Researcher: The target is the HEPN domain-containing protein from Selenomonas sp., and the binder is a 65-residue minibinder, which serves as the first reference.
Target sequence: MSGDETLLDIAKRNFVTAETMMKLVEADDGYLNVVGYHAEQAIELAIKHYLETHGIKYPMTHDISQLTARIPDEAMEPFEDIENSAANITNMEAKTRYIKNYRLSRRIVEKALHQAEGIIKWLANESAGDKDK
Starting binder sequence: SEMTEEDKKEMREEYIPEVEKFAKKYGLDLDIEYLKSLEPGSPEQIKKFKAMAKQIRQAMRRAAQ

In silico complex, binder last:
């Protein structure tokens, strides 16, 4: 990873952080918010990586639905599950830093973690297949 | 695999209301009542939901221009 860093590299670090922090949830459910925050960052950065590497301009936003709206219809299939969850994922960044006694549900955090993992893996495979373009 | 009761609850309580919200926000005439009338988790409901999601995505793109 030394040298030329990508947004996908940064997304992977956020995913690993979220996955690691999930181990703390059993002792302190406040970590659900930490996991969700980093899962959102992983997903957001993964989408931005896709847009950037395909030459698609995108707004500087945390709003997942605004980012997925920039993906061409013919390329949407790997992102559809994330699009369906976009409001939940967006809220993992928007609501978790300052709102006291707010808790993300374990269900939506686990879902976001799996969505982050899935899209990161899909992008890594796409990059390997697209080397010769 | 088949939709679980939790998956059906998500469609009813989260995904369909979000489609309604975006339809209102972007002025789209989407037949939400028809979508709700379809068997939860059926291929027909899922296909219709995906079509509505596409219309919303396209409307969001237009508004951003």
């Amino acid at each position: 990873m030394s040298g030329d860093e990508t947004l996908l590299d940064i997304a992977k670090r956020n995913f690993v952080t979220a996955e690691t922090m999930m181990k703390l949830v059993e002792a302190d459910d406040g970590y659900l918010n930490v996991v969700g925050y980093h899962a959102e960052q992983a997903i957001e950065l993964a989408i931005k990586h896709y847009l950037e590497t395909h030459g698609i301009k995108y707004p500087m936003t945390h709003d997942i639905s605004q980012l997925t709206a920039r993906i061409p219809d013919e390329a949407m299939e790997p992102f559809e599950d994330i699009e369906n969850s976009a409001a939940n994922i967006t809220n993992m960044e928007a609501k978790t830093r300052y709102i006291k006694n707010y808790r993300l549900s374990r269900r939506i955090v686990e879902k976001a973690l799996h969505q982050a993992e899935g899209i990161i893996k899909w992008l890594a495979n796409e990059s390997a297949g697209d080397k010769d373009k | 695999s088949e939709m679980t009761e939790e998956d059906k609850k998500e469609m009813r309580e989260e995904y369909i209301p979000e489609v309604e919200k975006f339809a209102k926000k972007y002025g789209l005439d989407l037949d939400i009542e028809y979508l709700k009338s379809l068997e939860p988790g059926s291929p027909e409901q899922i296909k219709k939901f995906k079509a509505m999601a596409k219309q919303i995505r396209q409307a969001m793109r237009r508004a951003a221009q």
The structures and binding effects discussed here are all computed; they are plausible, but none has been measured.

Researcher: The first edit is F49Y, in the binder's helix 3. Claim: this candidate is a better binder than the reference. Agree or disagree?

Modeller: Disagree; it is predicted to bind far worse, so the reference stays. Phe49 packs on the target's Asn84. With tyrosine there, the model no longer settles on a trustworthy arrangement, so the new contacts can't be read. The two side chains differ only by a hydroxyl, so the likely problem is the added polar group on a ring that was serving as a plain nonpolar surface.

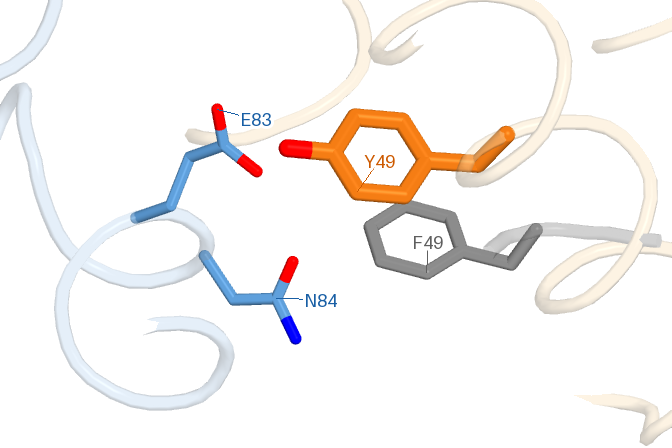
Close-up of F49Y, with the old side chain in gray, the new one in orange and the target's Glu83 and Asn84 in blue. Here and below, any dashes link polar atoms that lie close in one sampled model; the text goes by what most predictions agree on, which may be fewer bonds.

Researcher: Next is M60Q, further along helix 3. Does this candidate hold on to the target more tightly?

Modeller: Seemingly not; its grip is expected to loosen badly, and the reference is unchanged. Met60 lies against the target's Ser65, Gln66 and Ala69. Glutamine is similar in length but ends in a polar amide, and the model finds no dependable pose for it. My inference is that this patch prefers a nonpolar side chain.

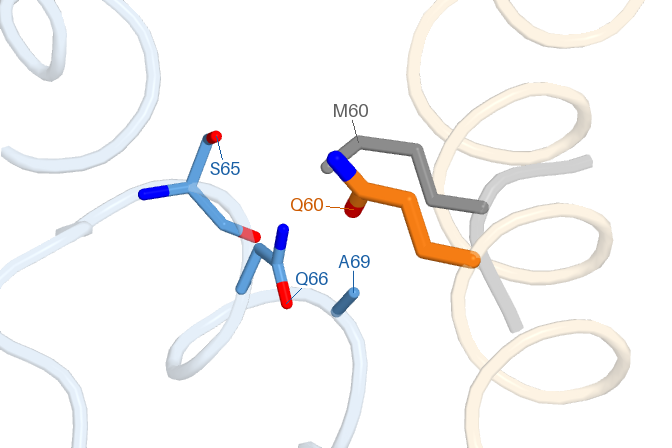
Close-up of M60Q beside the target's Ser65, Gln66 and Ala69.

Researcher: Now Y15F, in helix 1. Explain how it changes binding to the target.

Modeller: It erodes predicted binding severely, so the edit is dropped. Tyr15 does two jobs in the reference: it packs on the target's Asn84 and hydrogen-bonds to its Lys111. Phenylalanine keeps the ring but has no hydroxyl, so it cannot make that hydrogen bond. That probably matters here, though without a reliable pose the rest of the interface can't be checked.

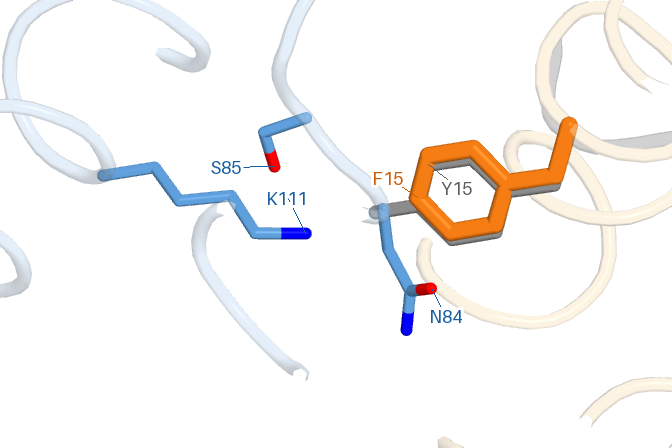
Close-up of Y15F, laid onto the earlier design's pose, with the target's Asn84, Ser85 and Lys111.

Researcher: K54E reverses a charge in helix 3. Claim: the candidate is a better binder than the reference. Agree or disagree?

Modeller: Disagree; the prediction is much worse binding, and the reference stands. Lys54 packs on the target's Asp73, a pairing of opposite charges. Glutamate puts a negative charge near another negative one, and repulsion is the likely reason for the loss. The predicted pose is too uncertain to show where the new side chain goes.

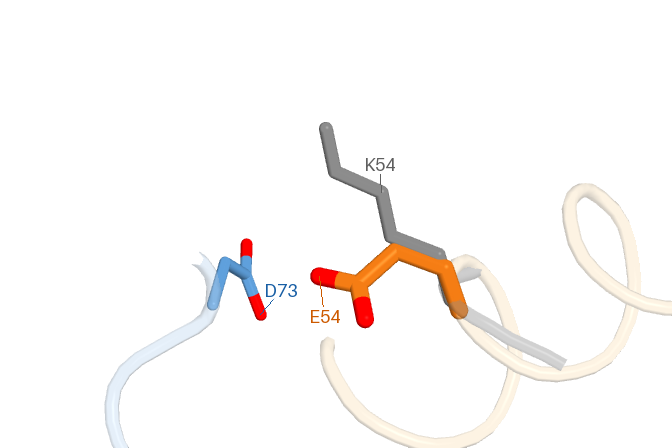
Close-up of K54E, laid onto the earlier design's pose, near the target's Asp73.

Researcher: The next candidate carries two edits, F49R and M60R, both in helix 3. Does it hold on more tightly?

Modeller: Seemingly not; a much weaker grip is predicted, and neither edit is kept. Phe49 packs on the target's Asn84, and Met60 on its Ser65, Gln66 and Ala69. Both nonpolar contacts are replaced by long, charged side chains, and no credible pose emerges. Charge in place of nonpolar surface is a reasonable suspect, but the pair was tried together, so the damage can't be divided between them.

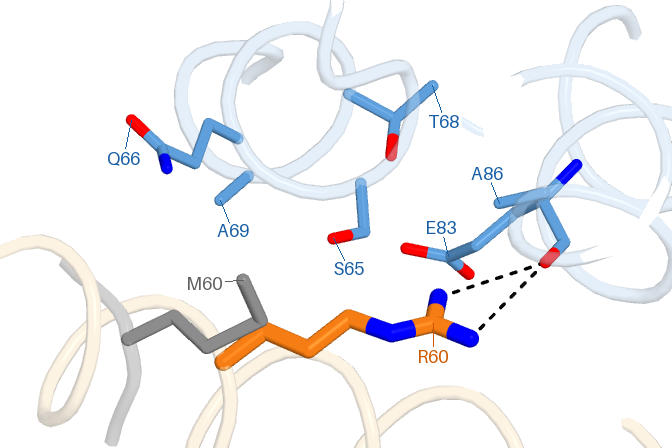
Close-up of M60R from the paired candidate, with the target's Ser65, Gln66, Thr68, Ala69, Glu83 and Ala86.

Researcher: E18G removes a whole side chain from helix 1. How does it change binding?

Modeller: It weakens binding in the prediction, plainly though not drastically, so the reference stays. Glu18 packs on the target's Ala87, and glycine has no side chain to do so. Nearby, the binder's Glu14 loses its salt bridge with the target's Arg107 but packs on Asn88, while Glu10 now packs on Lys111. Those gains don't seem to make up for the losses. Glycine also tends to loosen a helix, which may contribute.

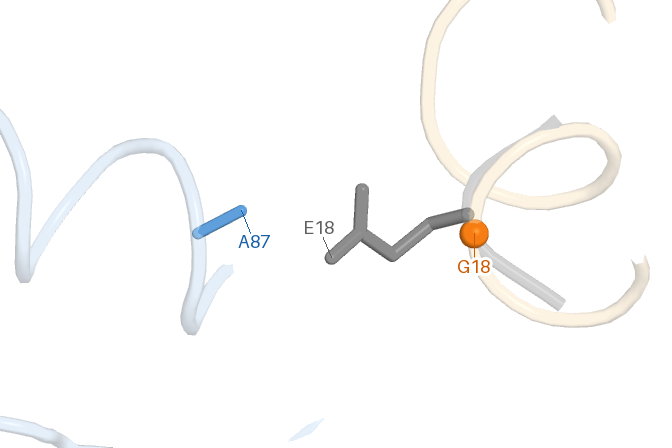
Close-up of E18G at the target's Ala87.

Researcher: Two helix 1 edits come together next: E10L and Y15F. Claim: this candidate is a better binder than the reference. Agree or disagree?

Modeller: Disagree; it is expected to bind far worse, and both edits are set aside. Glu10 forms salt bridges with the target's Arg107 and Lys111, and leucine, being uncharged, can't. Y15F alone was already predicted to be very damaging, so this result doesn't reveal what E10L contributes. The pose is again unreliable.

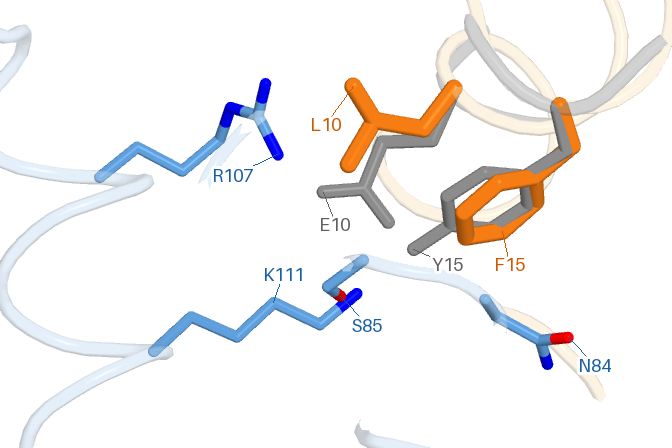
Close-up of E10L and Y15F, laid onto the earlier design's pose, with the target's Asn84, Ser85, Arg107 and Lys111.

Researcher: R57T is in helix 3. Does the candidate hold on to the target more tightly?

Modeller: Seemingly not; its grip is predicted to loosen greatly, leaving the reference in place. Arg57 forms salt bridges with the target's Asp73 and Glu83 and also packs on Ala69, Met76 and Glu83. Threonine is short and uncharged, so it can't replace those salt bridges. Losing them is the likeliest cause, though the model offers no trustworthy new pose to confirm it.

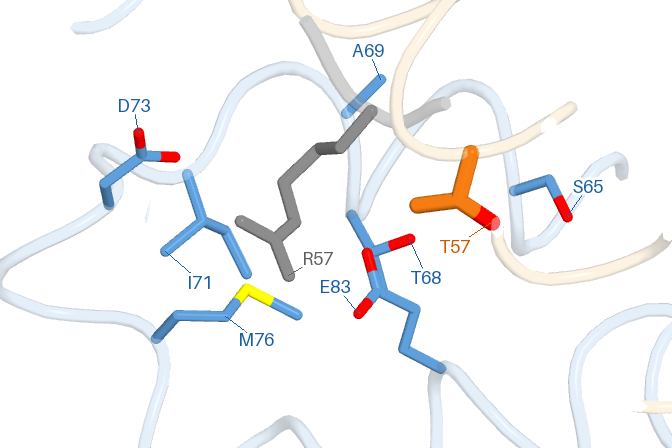
Close-up of R57T among the target's Ser65, Thr68, Ala69, Ile71, Asp73, Met76 and Glu83.

Researcher: The same position changes again, this time with a neighbour: K54R plus R57W. Explain what this does to binding.

Modeller: It cuts predicted binding heavily, so neither edit carries forward. K54R keeps a positive charge near the target's Asp73, while R57W swaps a charged side chain for a large aromatic one that can't form salt bridges with Asp73 and Glu83. The loss of charge at 57 fits what R57T showed, but the two edits aren't separated here and the pose is not dependable.

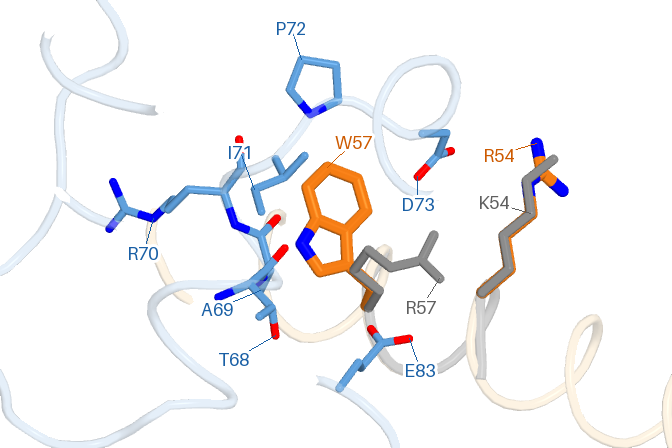
Close-up of K54R and R57W, laid onto the earlier design's pose, with the target's Thr68, Ala69, Arg70, Ile71, Pro72, Asp73 and Glu83.

Researcher: Another pair: E10K in helix 1 and D29K in a loop. Claim: the candidate is a better binder than the reference. Agree or disagree?

Modeller: Disagree; far worse binding is predicted, and the reference remains. Glu10 pairs with the target's positive Arg107 and Lys111, so lysine there would set like charges against each other. Asp29 has no steady contact with the target. That makes E10K the more obvious suspect, but D29K was never tried alone, and the pose is too uncertain to decide.

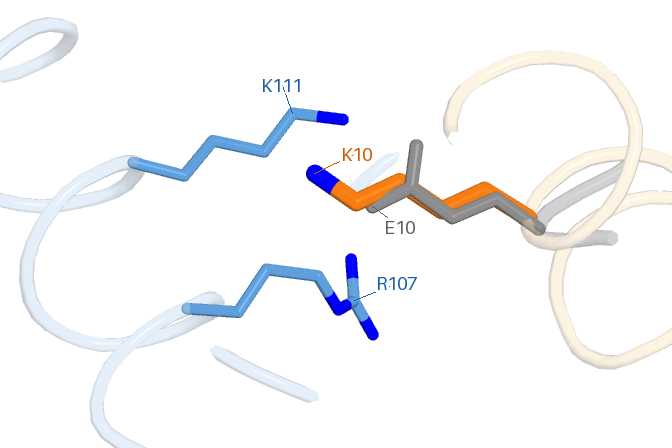
Close-up of E10K, laid onto the earlier design's pose, facing the target's Arg107 and Lys111.

Researcher: M60E returns to the helix 3 methionine. Does this candidate hold on more tightly?

Modeller: Seemingly not; the model expects a far looser grip, and Met60 stays. The methionine's nonpolar packing on the target's Ser65, Gln66 and Ala69 gives way to a negative charge, with no believable pose as a result. Together with M60Q, this suggests that polarity itself is unwelcome here, whether or not it brings a charge.

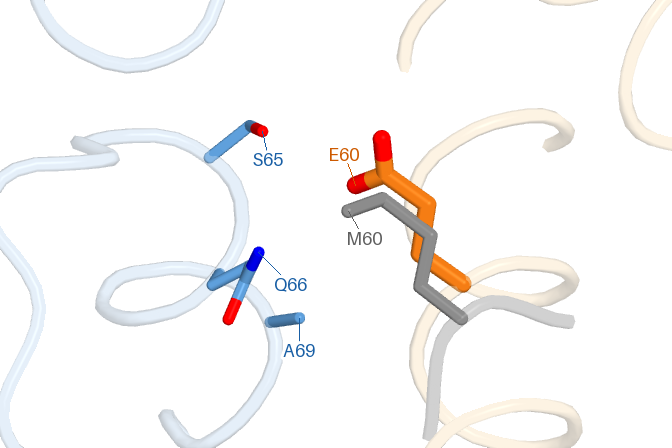
Close-up of M60E beside the target's Ser65, Gln66 and Ala69.

Researcher: Next, F49E and R57V together, both in helix 3. How does binding change?

Modeller: Binding drops sharply in the prediction, and the reference is kept. F49E puts a charge where an aromatic ring packs on the target's Asn84. R57V removes the positive charge that pairs with Asp73 and Glu83. Either change could plausibly hurt, but the combination doesn't say which matters more, and no pose is reliable enough to help.

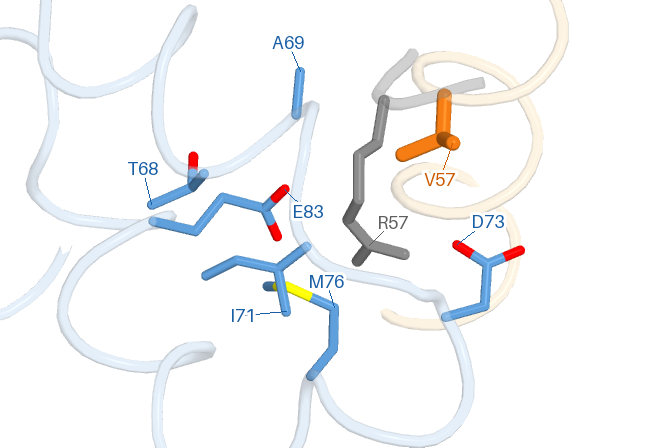
Close-up of R57V from the paired candidate, laid onto the earlier design's pose, with the target's Thr68, Ala69, Ile71, Asp73, Met76 and Glu83.

Researcher: K54F and M60I are the next pair in helix 3. Claim: this candidate is a better binder than the reference. Agree or disagree?

Modeller: Agree; it is predicted to bind better, and it becomes the new reference with both edits. Ile60 keeps the methionine's packing on the target's Ser65, Gln66 and Ala69, as a nonpolar replacement might. Phe54 makes only slight contact with Asp73. Elsewhere, Glu14 gains a hydrogen bond to Ser85 and packing on Asn88, and Glu10 shifts its packing from Arg107 to Lys111. Against that, Lys50 loses its salt bridge with Glu80, and Gln58 its hydrogen bond to Asp73. The gain belongs to the pair; neither edit was isolated.

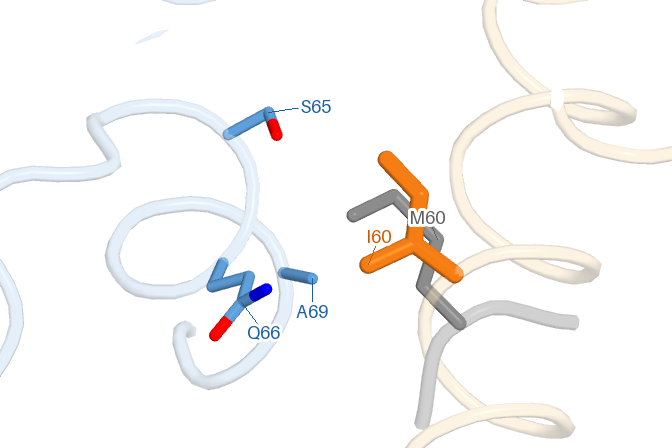
Close-up of M60I from the paired candidate, with the target's Ser65, Gln66 and Ala69.

Researcher: Starting from that new reference, E14R reverses a charge in helix 1. Does the candidate hold on to the target more tightly?

Modeller: Seemingly not; its hold is predicted to weaken greatly, so Glu14 stays. In the current reference, Glu14 hydrogen-bonds to the target's Ser85 and Asn88, packs on Asn88 and forms a salt bridge with Lys111. Arginine would bring a positive charge towards that lysine, and repulsion probably explains much of the harm. The model gives no firm pose for it.

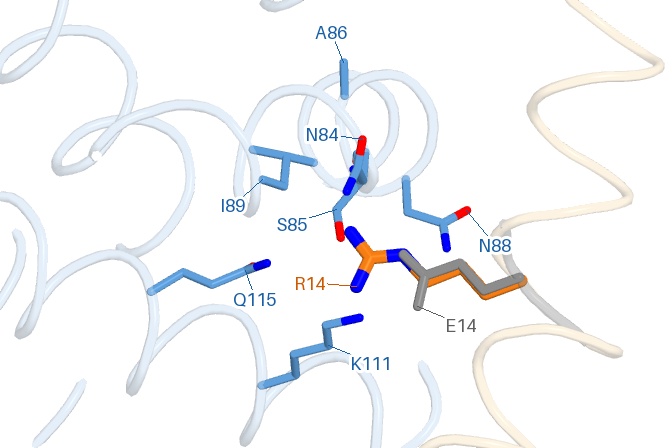
Close-up of E14R, laid onto the earlier design's pose, with the target's Asn84, Ser85, Ala86, Asn88, Ile89, Lys111 and Gln115.

Researcher: E10S replaces a charged helix 1 residue with a small polar one. Explain how it changes binding.

Modeller: It improves predicted binding, and the candidate becomes the reference. Glu10 had been packing on the target's Lys111 and forming a salt bridge with it. Ser10 gives up that charge pairing but hydrogen-bonds to both Arg107 and Lys111. A small polar side chain evidently can serve this spot in the model, though the contacts alone don't show why it should beat a salt bridge.

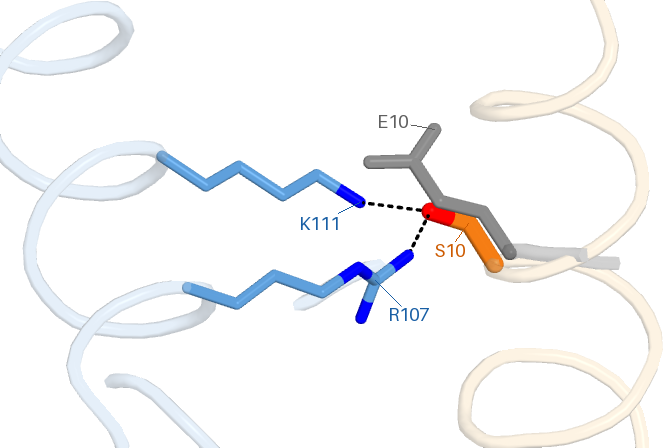
Close-up of E10S with the target's Arg107 and Lys111.

Researcher: E14I tries a nonpolar side chain at position 14. Claim: the candidate is a better binder than the reference. Agree or disagree?

Modeller: Disagree; much worse binding is predicted, and the edit is rejected. This time there is a pose to read, and the binder has shifted in it. Ile14 packs on the target's Ala87 but loses glutamate's hydrogen bonds to Ser85 and Asn88 and its salt bridge with Lys111. Tyr15 gains packing on Ser85 and Ala87, and Glu6 a hydrogen bond to Ser105, yet Glu6 gives up its salt bridge with Arg107. Isoleucine can't replace glutamate's polar contacts, which is the likely weakness.

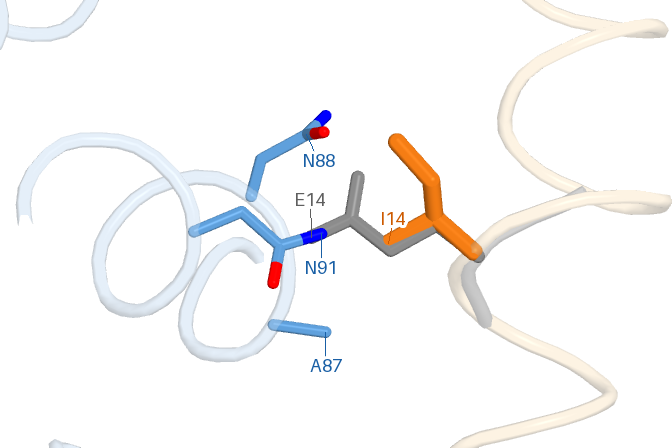
Close-up of E14I, with the old binder laid onto the new pose and the target's Ala87, Asn88 and Asn91 shown.

Researcher: A53R adds a long side chain in helix 3, where alanine has no steady contact with the target. Does this candidate hold on more tightly?

Modeller: Seemingly yes; a better grip is predicted, and the candidate becomes the reference. Arg53 packs on the target's Glu83 and hydrogen-bonds to that residue's backbone. The simplest inference is size and polarity: arginine can reach a surface that alanine left untouched.

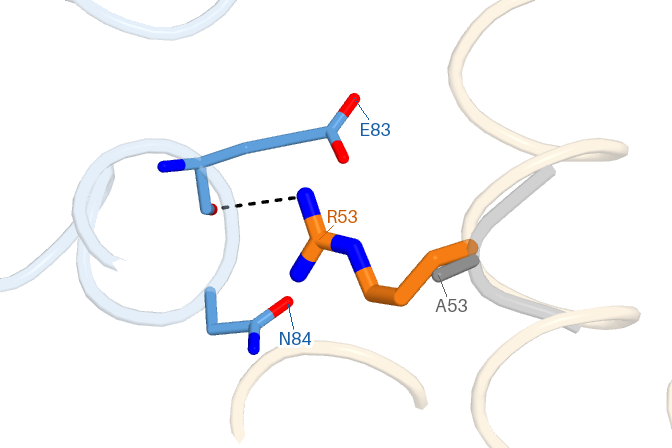
Close-up of A53R with the target's Glu83 and Asn84.

Researcher: Y15F comes up again, now on the improved reference. What does it do to binding?

Modeller: It damages predicted binding badly, as it did on the starting design, so Tyr15 stays. Here the contacts are readable: Phe15 still packs on the target's Asn84, but the hydrogen bond to Lys111 is gone. Ser10 also loses its hydrogen bond to Lys111, Glu14 its packing on Ser85, and Glu18 its hydrogen bond to the backbone of Ala86. Glu14 does gain a salt bridge with Arg107. The ring alone seems not to be enough; the hydroxyl appears to matter.

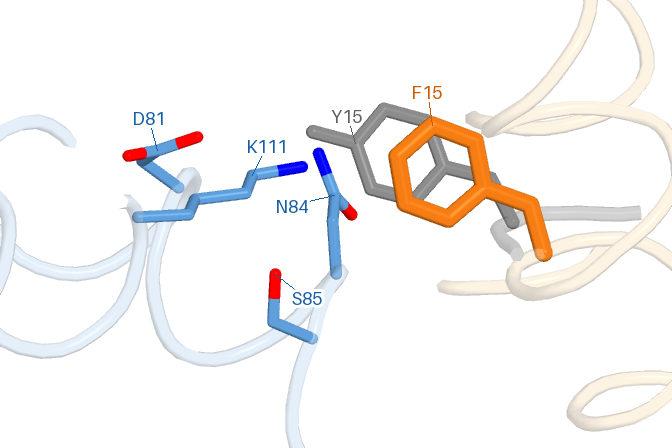
Close-up of Y15F on the later reference, with the target's Asp81, Asn84, Ser85 and Lys111.

Researcher: The last edit is F22L, near the end of helix 1. Claim: the candidate is a better binder than the reference. Agree or disagree?

Modeller: Disagree; it is predicted to bind about equally well, so the reference stays as it is. Phe22 packs on the target's Ser65 and Ala87, while the smaller Leu22 has no steady contact. Glu18 also loses its hydrogen bond to the backbone of Ala86, though Glu6 gains packing on Arg107. Phe22's contacts may simply contribute little.

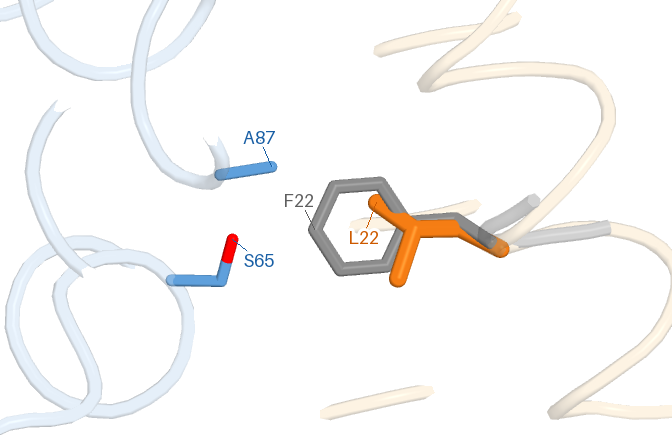
Close-up of F22L with the target's Ser65 and Ala87.

Researcher: Which design is the overall best, then?

Modeller: The reference that came out of A53R. It carries E10S, A53R, K54F and M60I, and is predicted to bind far better than the starting design.
Final binder sequence: SEMTEEDKKSMREEYIPEVEKFAKKYGLDLDIEYLKSLEPGSPEQIKKFKAMRFQIRQAIRRAAQ

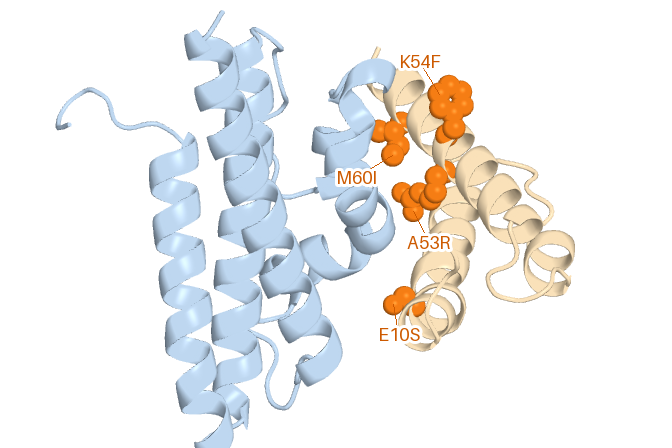
The whole final complex, with the target in pale blue, the binder in pale orange and the side chains that differ from the start as orange spheres.

Researcher: What does this target want from a binder?

Modeller: The predictions favor two helices with different chemistry. On helix 1, position 15 needs tyrosine's ring and hydroxyl, for the target's Asn84 and Lys111. Position 14 wants glutamate; arginine and isoleucine both fail there. Position 10 suits a small polar serine, facing Arg107 and Lys111. Lysine looks risky there, though it was tried only alongside D29K. Position 18 should keep its side chain, whereas position 22 tolerates leucine.

On helix 3, position 57 wants arginine for Asp73 and Glu83: threonine fails alone, and tryptophan and valine fail in pairs. Position 60 needs a nonpolar side chain against Ser65, Gln66 and Ala69. Position 49 favors plain phenylalanine on Asn84, and arginine at 53 adds a useful hold on Glu83. At 54, avoid a negative charge near Asp73; phenylalanine is accepted, but its own share of the gain is unknown. Arg61, which forms a salt bridge with Asp73, was never varied, so its importance remains untested.